Mutations at a modelled nanobody interface with UPF0102 protein D5366_10860

The target was the UPF0102 protein D5366_10860 from Neokomagataea, possibly a single domain of it. The binding site was largely helical, with contributions from nearby loops and a strand.

Target sequence: MSYKQGLGAEHLVAERLKTRGYQILAQRLRTPLGEVDLVTCTDERLVVVEVKQRKSLRLGAEALSTKQRERLLAAFDYIWSAYPEWQRPEARLDYILVTASGEMKRIKDALRQE

The binder was a 124-residue nanobody, numbered sequentially rather than by an antibody scheme.

Starting sequence: DVQLVESGGGLVHPGGSLRLSCAASGRTSSIRSVGWFRQAPGKDREFVAAIQWRIPITYYADSVQGRFTISRDNDKNSVYLQMNSLKPEDTAVYYCAATTRYTSGFRAEDFDYWGRGTQVTVSS

In silico complex, binder last:
Amino acid sequence: MSYKQGLGAEHLVAERLKTRGYQILAQRLRTPLGEVDLVTCTDERLVVVEVKQRKSLRLGAEALSTKQRERLLAAFDYIWSAYPEWQRPEARLDYILVTASGEMKRIKDALRQE
Amino acid sequence: DVQLVESGGGLVHPGGSLRLSCAASGRTSSIRSVGWFRQAPGKDREFVAAIQWRIPITYYADSVQGRFTISRDNDKNSVYLQMNSLKPEDTAVYYCAATTRYTSGFRAEDFDYWGRGTQVTVSS
């Protein structure tokens, strides 16, 4: 399995989210703070998803550096302002780890760092 | 929580300029946006300008667009309102306010933390 197809992991995640009732608003959306992988929503929630490929879901898979978190939060703040039609009562930033075999782990806590 | 302290108000002639400052302290990492509201005697508190905390996306009321500039200093946890071409109708108490929530608008009820206000008077 080749990782040169980074679009493959994002596609897999997007399809999984669609089966769970999410609408995909954008893929690989460019912002002044960088590109975000997926912008998704339900009627109640706007969810930006960052997809990362890993060899496994074990060691280091859960790590999200402060710098990475701050960049993603800044990008999310931009998206919220730039696309008011995408605003929802709730907002969340999710991080989804994906292996070559398609195993996934979702980390839901990026916006709620206290 | 978040504490906000305004400064920079005063008396100025029409056409003059003032710069307001708002210093934030406490749990400032939770701030999403900081804004300025103003209240003239006998009127409701109205939105003036806001800026996002993490990125410098700005918002202005129509009545001040082009005359006022909001900015922030990342290192000093401070937000500034540069007010140029001041008019008598700009006379009001100006309040700094902050919110920790994502909101679709800039109504006063969307902001959770408020300063005590600083008076701006534009008069001959």
């Amino acid at each position: 399995m080749s990782y040169k197809q980074g679009l493959g992991a994002e596609h897999l995640v997007a399809e999984r989210l669609k089966t769970r009732g999410y609408q995909i608003l954008a893929q690989r959306l460019r912002t002044p703070l960088g590109e975000v992988d997926l912008v998704t929503c339900t009627d109640e929630r706007l969810v930006v998803v960052e997809v990362k490929q890993r060899k496994s879901l074990r060691l280091g898979a859960e790590a999200l550096s402060t710098k990475q978190r701050e960049r993603l939060l800044a990008a999310f703040d931009y998206i919220w302002s730039a696309y008011p039609e995408w605003q929802r009562p709730e907002a969340r930033l999710d991080y989804i780890l994906v292996t070559a075999s398609g195993e996934m782990k979702r980390i839901k806590d990026a916006l709620r760092q206290e | 929580d978040v504490q906000l302290v305004e400064s920079g108000g005063g008396l100025v002639h029409p056409g003059g300029s003032l710069r307001l400052s708002c210093a934030a302290s406490g749990r400032t990492s939770s701030i999403r946006s900081v804004g300025w509201f103003r209240q003239a005697p006998g009127k409701d508190r109205e939105f003036v300008a806001a800026i996002q905390w993490r990125i410098p996306i700005t918002y202005y009321a129509d009545s001040v667009q082009g005359r006022f500039t909001i900015s922030r200093d990342n290192d000093k946890n401070s937000v500034y309102l540069q007010m140029n071409s001041l008019k008598p109708e700009d006379t009001a108490v100006y309040y700094c306010a902050a919110t920790t929530r994502y909101t679709s608008g800039f109504r006063a009820e969307d902001f959770d933390y408020w300063g005590r206000g600083t008076q701006v008077t534009v008069s001959s």

All structures and outcomes here came from prediction, not from binding measurements. Each candidate was compared with the parent sequence, meaning the best design up to that point, and all mutations were in the binder.

The first candidate introduced S29R/Q52M, in CDR1 and CDR2 respectively. The starting design could not be placed reliably on the target, so neither original residue had defined contacts. The model rated the candidate more likely to bind, and it became the parent sequence. R29 formed salt bridges with target E70 and E114, and M52 lay against target D77. Charge pairing and added packing may both have helped.

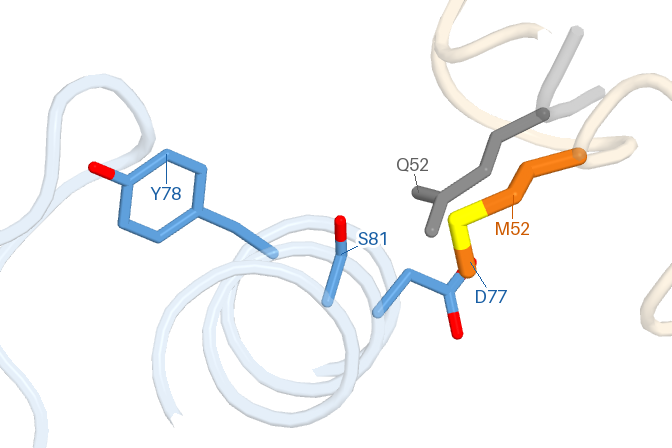
Q52M near target D77, Y78 and S81, with the old side chain in gray, the new one in orange and target residues in blue. Each close-up shows one of several predicted models, with close polar atoms joined by dashes; a bond that most other predictions lack is treated as absent in the text.

S30T altered a CDR1 serine that made a backbone hydrogen bond to target E114. The predicted likelihood of binding was about the same, and the parent sequence was kept. T30 rested against E114 instead, apparently an even trade.

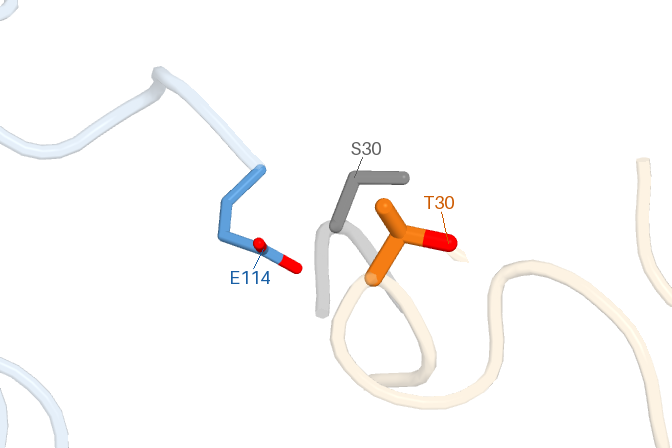
S30T beside target E114.

In R27I/Y102R, the CDR1 arginine had only grazed target Q113, whereas the CDR3 tyrosine had packed against target F76, D77, W80 and A91 and hydrogen-bonded to D77. This candidate was far less likely to bind by the model, and had no reliable pose. Placing a charge against a largely hydrophobic patch was the more plausible cause, although R27I may have contributed.

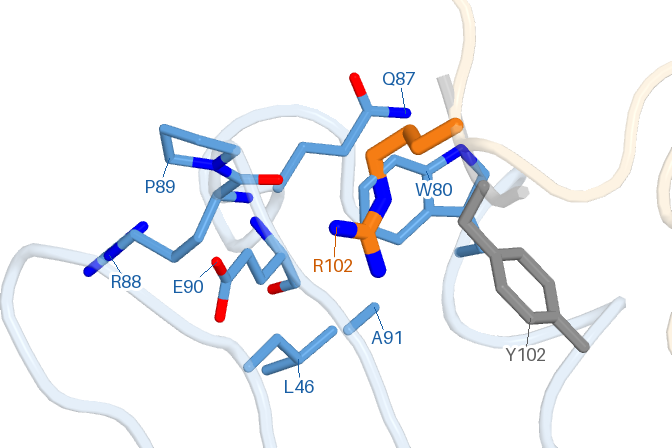
Y102R laid onto the parent pose, near target W80, R88, E90 and A91.

R29K/I55L changed the arginine paired with target E70 and E114, along with a CDR2 isoleucine that contacted target L33, D77 and Y78. Binding became less likely in the model, and the binder could no longer be placed with confidence. Both mutations preserved chemical class, suggesting that side-chain shape mattered at one or both positions.

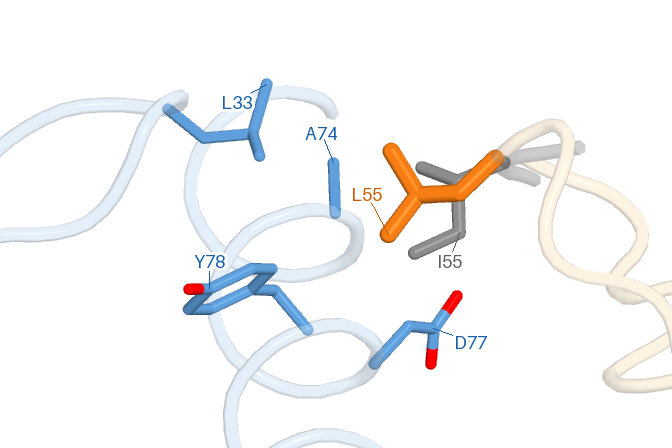
I55L among target L33, A74, D77 and Y78.

M52F/T103I replaced the methionine lying on target D77 and a CDR3 threonine with a backbone hydrogen bond to target W80. The result was more likely to bind, by the model, and became the parent sequence. F52 reached target S81 as well as D77, I103 kept the backbone bond, and binder R54 stopped packing on D77. The broader ring may have covered the helix better, though neither mutation was tested alone.

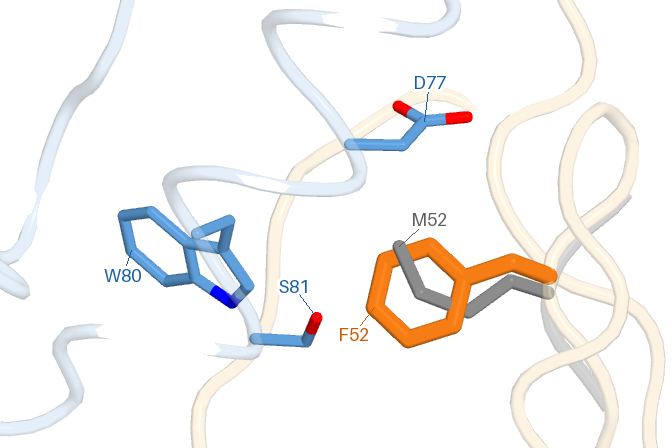
M52F near target D77, W80 and S81.

Y102F removed the hydroxyl from the tyrosine that sat on target F76, W80 and A91 and bonded to D77. The model found binding about as likely as before, so the parent sequence stood. F102 retained the hydrophobic contacts but lost D77, which formed a salt bridge with binder R32. That bridge may have compensated for the missing hydrogen bond.

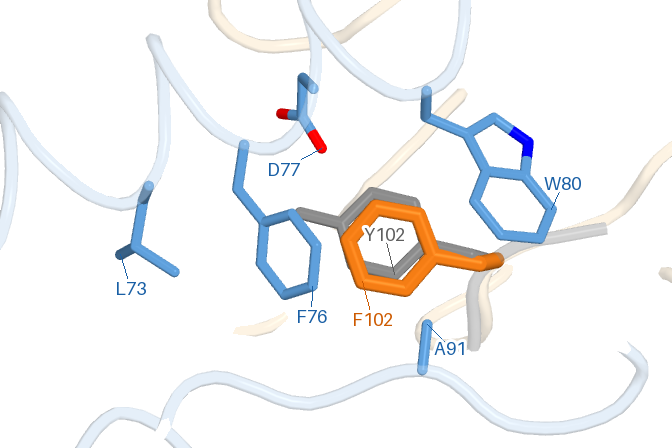
Y102F among target L73, F76, D77, W80 and A91.

Y102R/I103L exchanged the same tyrosine together with its neighbor, whose backbone bonded to target W80. The predicted likelihood of binding fell sharply, and no dependable pose emerged. Y102R had now appeared in two large losses with different partners, strengthening the inference that arginine suited this patch poorly.

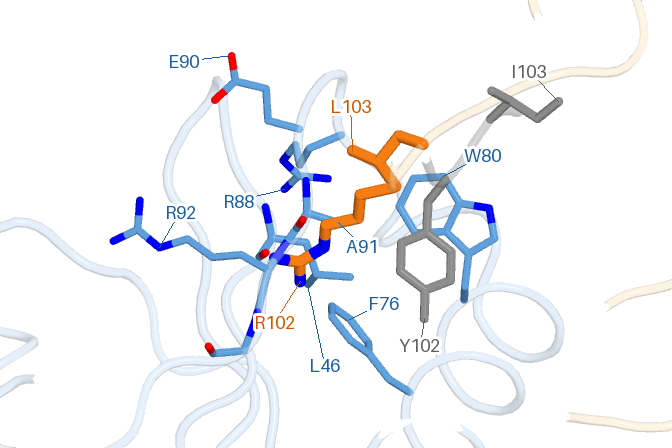
Y102R/I103L laid onto the parent pose, near target F76, W80, R88 and A91.

R54Q/I57H changed two CDR2 residues. R54 had formed a salt bridge with target E70 and packed on L73 and A74, despite lying near the positive R69, while I57 had only brushed target S81. The model judged the candidate far less likely to bind and could not settle on a pose. Glutamine could not supply the salt bridge, but a poor fit of H57 was also possible.

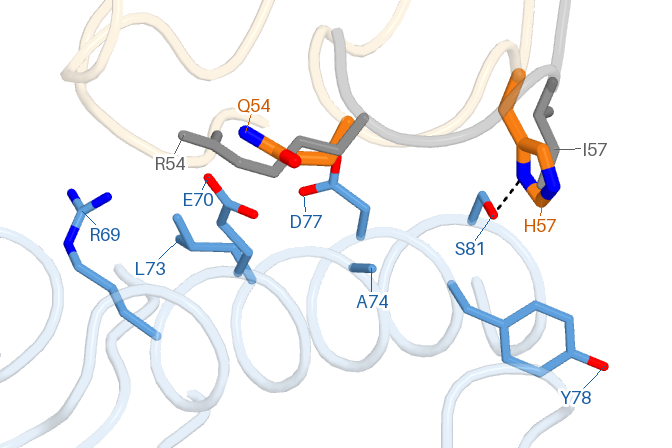
R54Q/I57H near target R69, E70, L73, A74 and S81.

I55V/I103T shortened the isoleucine resting on target L33, A74, D77 and Y78 and restored threonine at the position bonded to target W80. By the model, binding was much less likely. T103 kept the backbone bond, but V55 made only marginal contact with L33, A74 and D77 and none with Y78. Lost packing at position 55 was the likelier explanation.

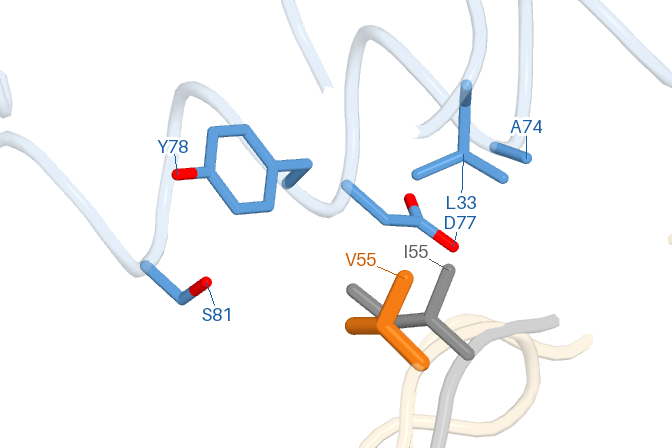
I55V near target L33, A74, D77 and Y78.

R29H/Y102W replaced the arginine then paired with target E70 and the tyrosine on the target F76/W80 patch. The modelled chance of binding was essentially unchanged, and neither mutation was kept. H29 hydrogen-bonded to target E114, while W102 preserved the tyrosine's contacts, including the D77 hydrogen bond, and added target L73. The patch seemed to accept a larger aromatic ring, although opposing effects could have cancelled.

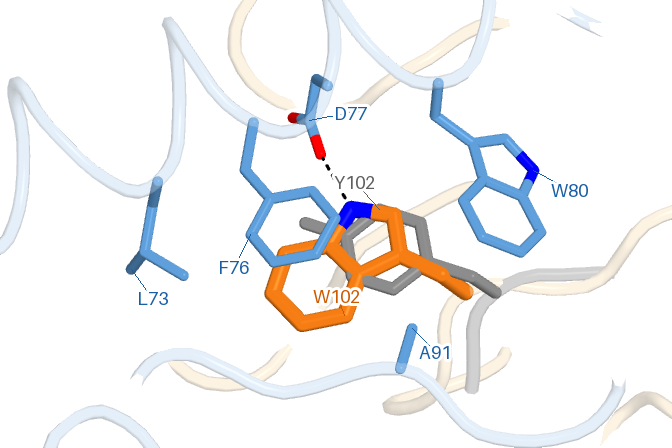
Y102W among target L73, F76, D77, W80 and A91.

F52G/I55V removed the ring on target D77 and S81 and again trimmed the isoleucine spanning target L33, A74, D77 and Y78. This candidate was less likely to bind in the model. G52 made no stable contact, and V55 retained only L33 and A74. A new salt bridge from binder R54 to D77 and a hydrogen bond from binder Y59 to S81 apparently did not make up for the lost packing.

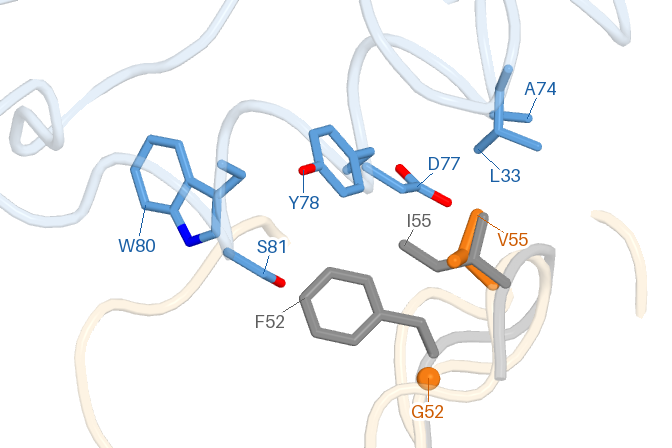
F52G/I55V near target L33, A74, D77, Y78 and S81.

S104T added a methyl group to a CDR3 serine that lightly touched target W80 and Q87. Binding was predicted to be about equally likely, and the parent sequence remained. T104 packed on Q87, but this peripheral contact seemed to add little.

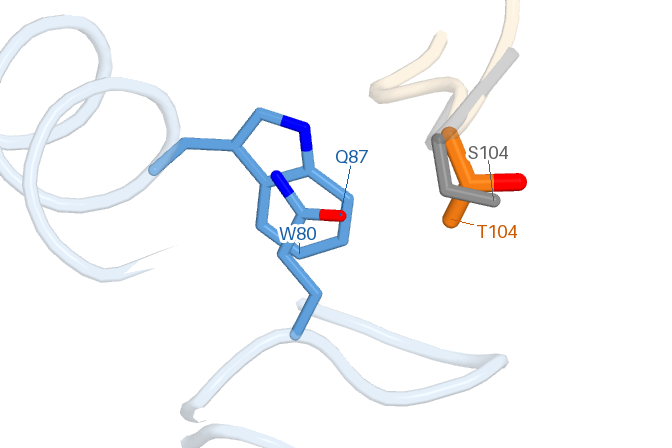
S104T beside target W80 and Q87.

Y59F/Y102H changed a CDR2 tyrosine that skimmed target S81 and the CDR3 tyrosine on target F76, D77, W80 and A91. The model considered it far less likely to bind and gave no trustworthy pose. Histidine is smaller and more polar than the rings tolerated at position 102 and probably covered the patch poorly, though a role for Y59F was not excluded.

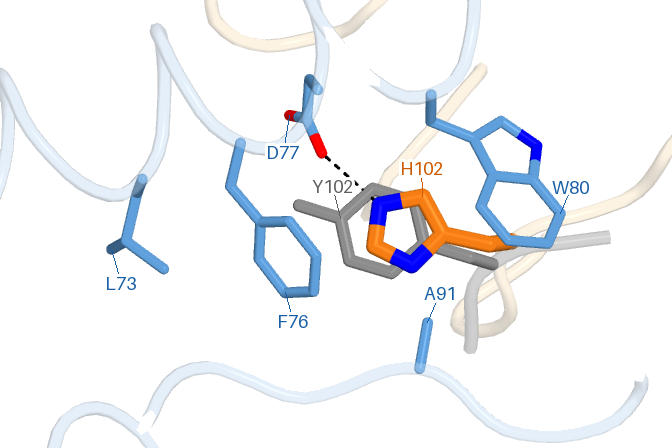
Y102H among target L73, F76, D77, W80 and A91.

I57W enlarged a CDR2 residue that had made only slight contact with target S81. This mutation alone made binding far less likely by the model, leaving no reliable pose. The sparse original contact did not explain the loss, but the bulky ring may have crowded the interface or disturbed the loop.

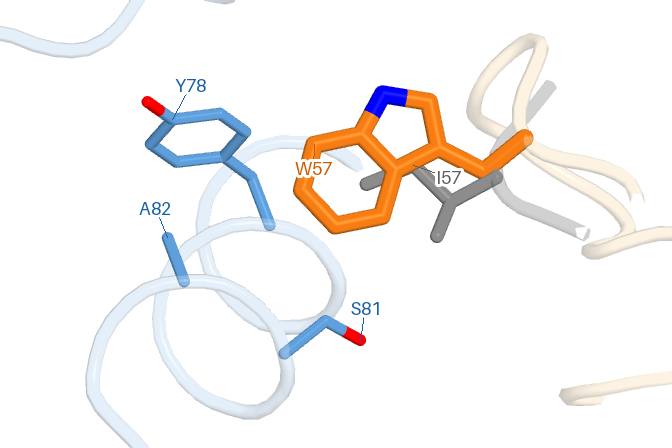
I57W near target Y78, S81 and A82.

F52H replaced the phenyl ring lying on target D77 and S81. The candidate was less likely to bind, according to the model. H52 held S81 but lost D77, suggesting that a larger, nonpolar side chain covered this part of the helix better.

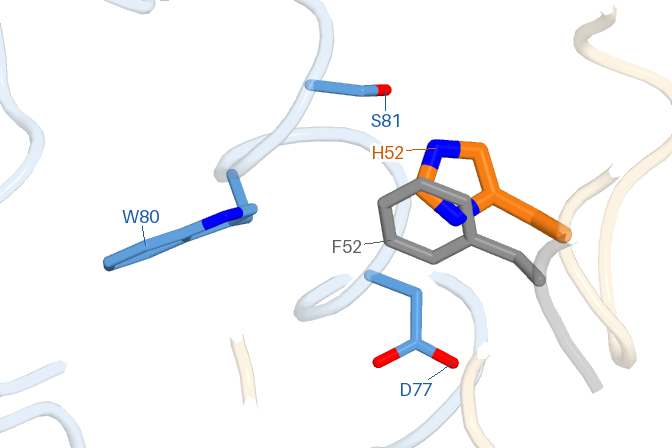
F52H near target D77, W80 and S81.

I55Y put an aromatic ring in place of the isoleucine on target L33, A74, D77 and Y78. The predicted likelihood of binding rose, and this became the parent sequence. Y55 packed against target P32, L33, D77 and Y78 and made a backbone hydrogen bond to D77. Binder R54 also gained a backbone bond to D77, and binder Y102 bonded to the backbone of target L73 and D77, although binder F52 lost S81. The longer side chain probably helped by reaching the target loop and settling its neighbors against the helix.

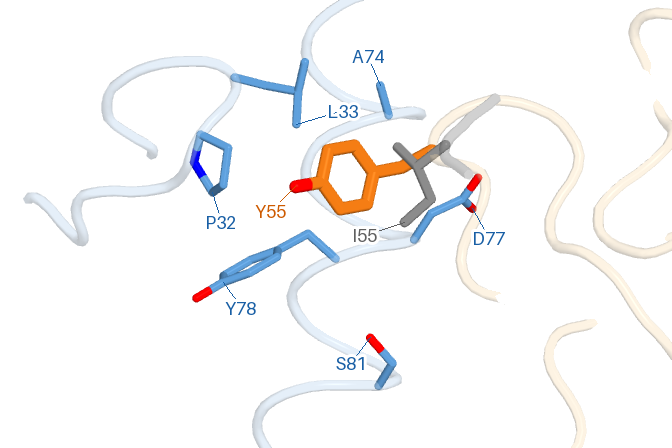
I55Y among target P32, L33, A74, D77 and Y78.

I103T/S104V changed the CDR3 residue backbone-bonded to target W80 and the serine grazing W80 and Q87. The model found this candidate more likely to bind, making it the parent sequence. T103 preserved the bond, and V104 lightly touched target W80, Q87 and R88. These small differences did not explain the gain, but it supported I55V as the cause of the earlier I55V/I103T loss.

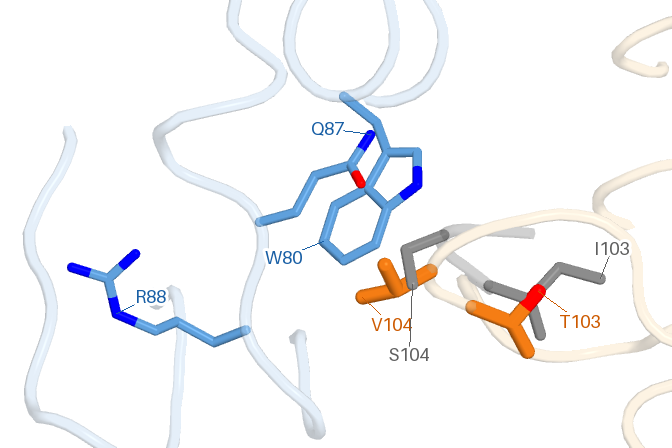
I103T/S104V near target W80, Q87 and R88.

Y55I/Y102F replaced two tyrosines, one on target P32, L33 and Y78 and the other on target F76, W80 and A91, both hydrogen-bonded to D77. Binding was far less likely by the model. I55 packed on target A74, D77 and Y78 but missed the loop, while F102 kept its packing. Both positions lost their hydrogen bonds to D77, as did binder R54, although binder R32 gained a salt bridge there. Since Y102F had been neutral earlier, reversing I55Y probably explained much of the loss, with the hydroxyl of Y102 perhaps mattering more in this background.

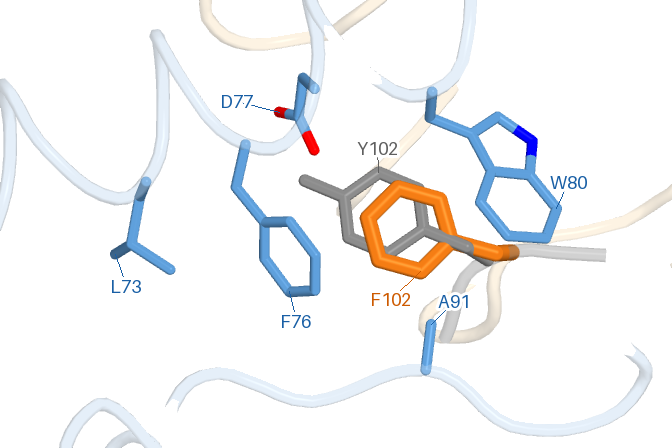
Y102F among target L73, F76, D77, W80 and A91.

The best design overall came from the I103T/S104V candidate and differed from the start by S29R/Q52F/I55Y/S104V. By the model it was far more likely to bind than the starting design, though its predicted interface was only moderately confident.

Final sequence: DVQLVESGGGLVHPGGSLRLSCAASGRTRSIRSVGWFRQAPGKDREFVAAIFWRYPITYYADSVQGRFTISRDNDKNSVYLQMNSLKPEDTAVYYCAATTRYTVGFRAEDFDYWGRGTQVTVSS

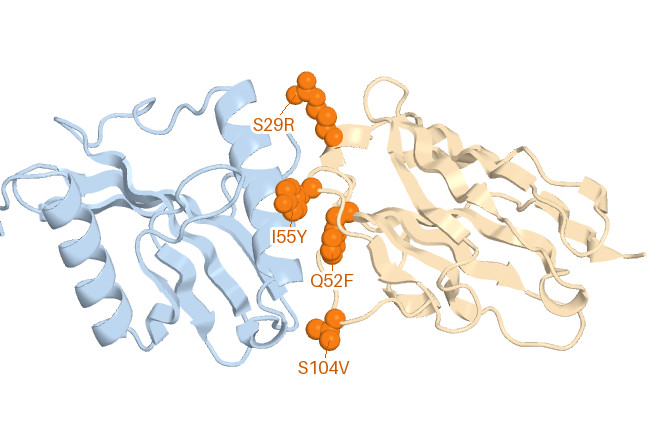
The final complex, with the target in pale blue, the binder in pale orange and side chains that differ from the start as orange spheres.

Overall, the predictions favored aromatic packing and hydrogen bonds around target D77. The binder did best with phenylalanine at 52 against target D77, W80 and S81, tyrosine at 55 reaching target P32, L33 and Y78, and a large aromatic residue at 102 over target F76, W80 and A91. Arginine at 54 paired with target E70, and position 103 bonded to W80 through its backbone as either threonine or isoleucine. Binder R29 appeared less important, having ended near the like-charged target R69 without its earlier salt bridges. The predictions argued against histidine at 52 and tryptophan at 57. On the weaker evidence of paired mutations, they also disfavored glycine at 52, valine at 55, arginine or histidine at 102, and loss of the charge at 54.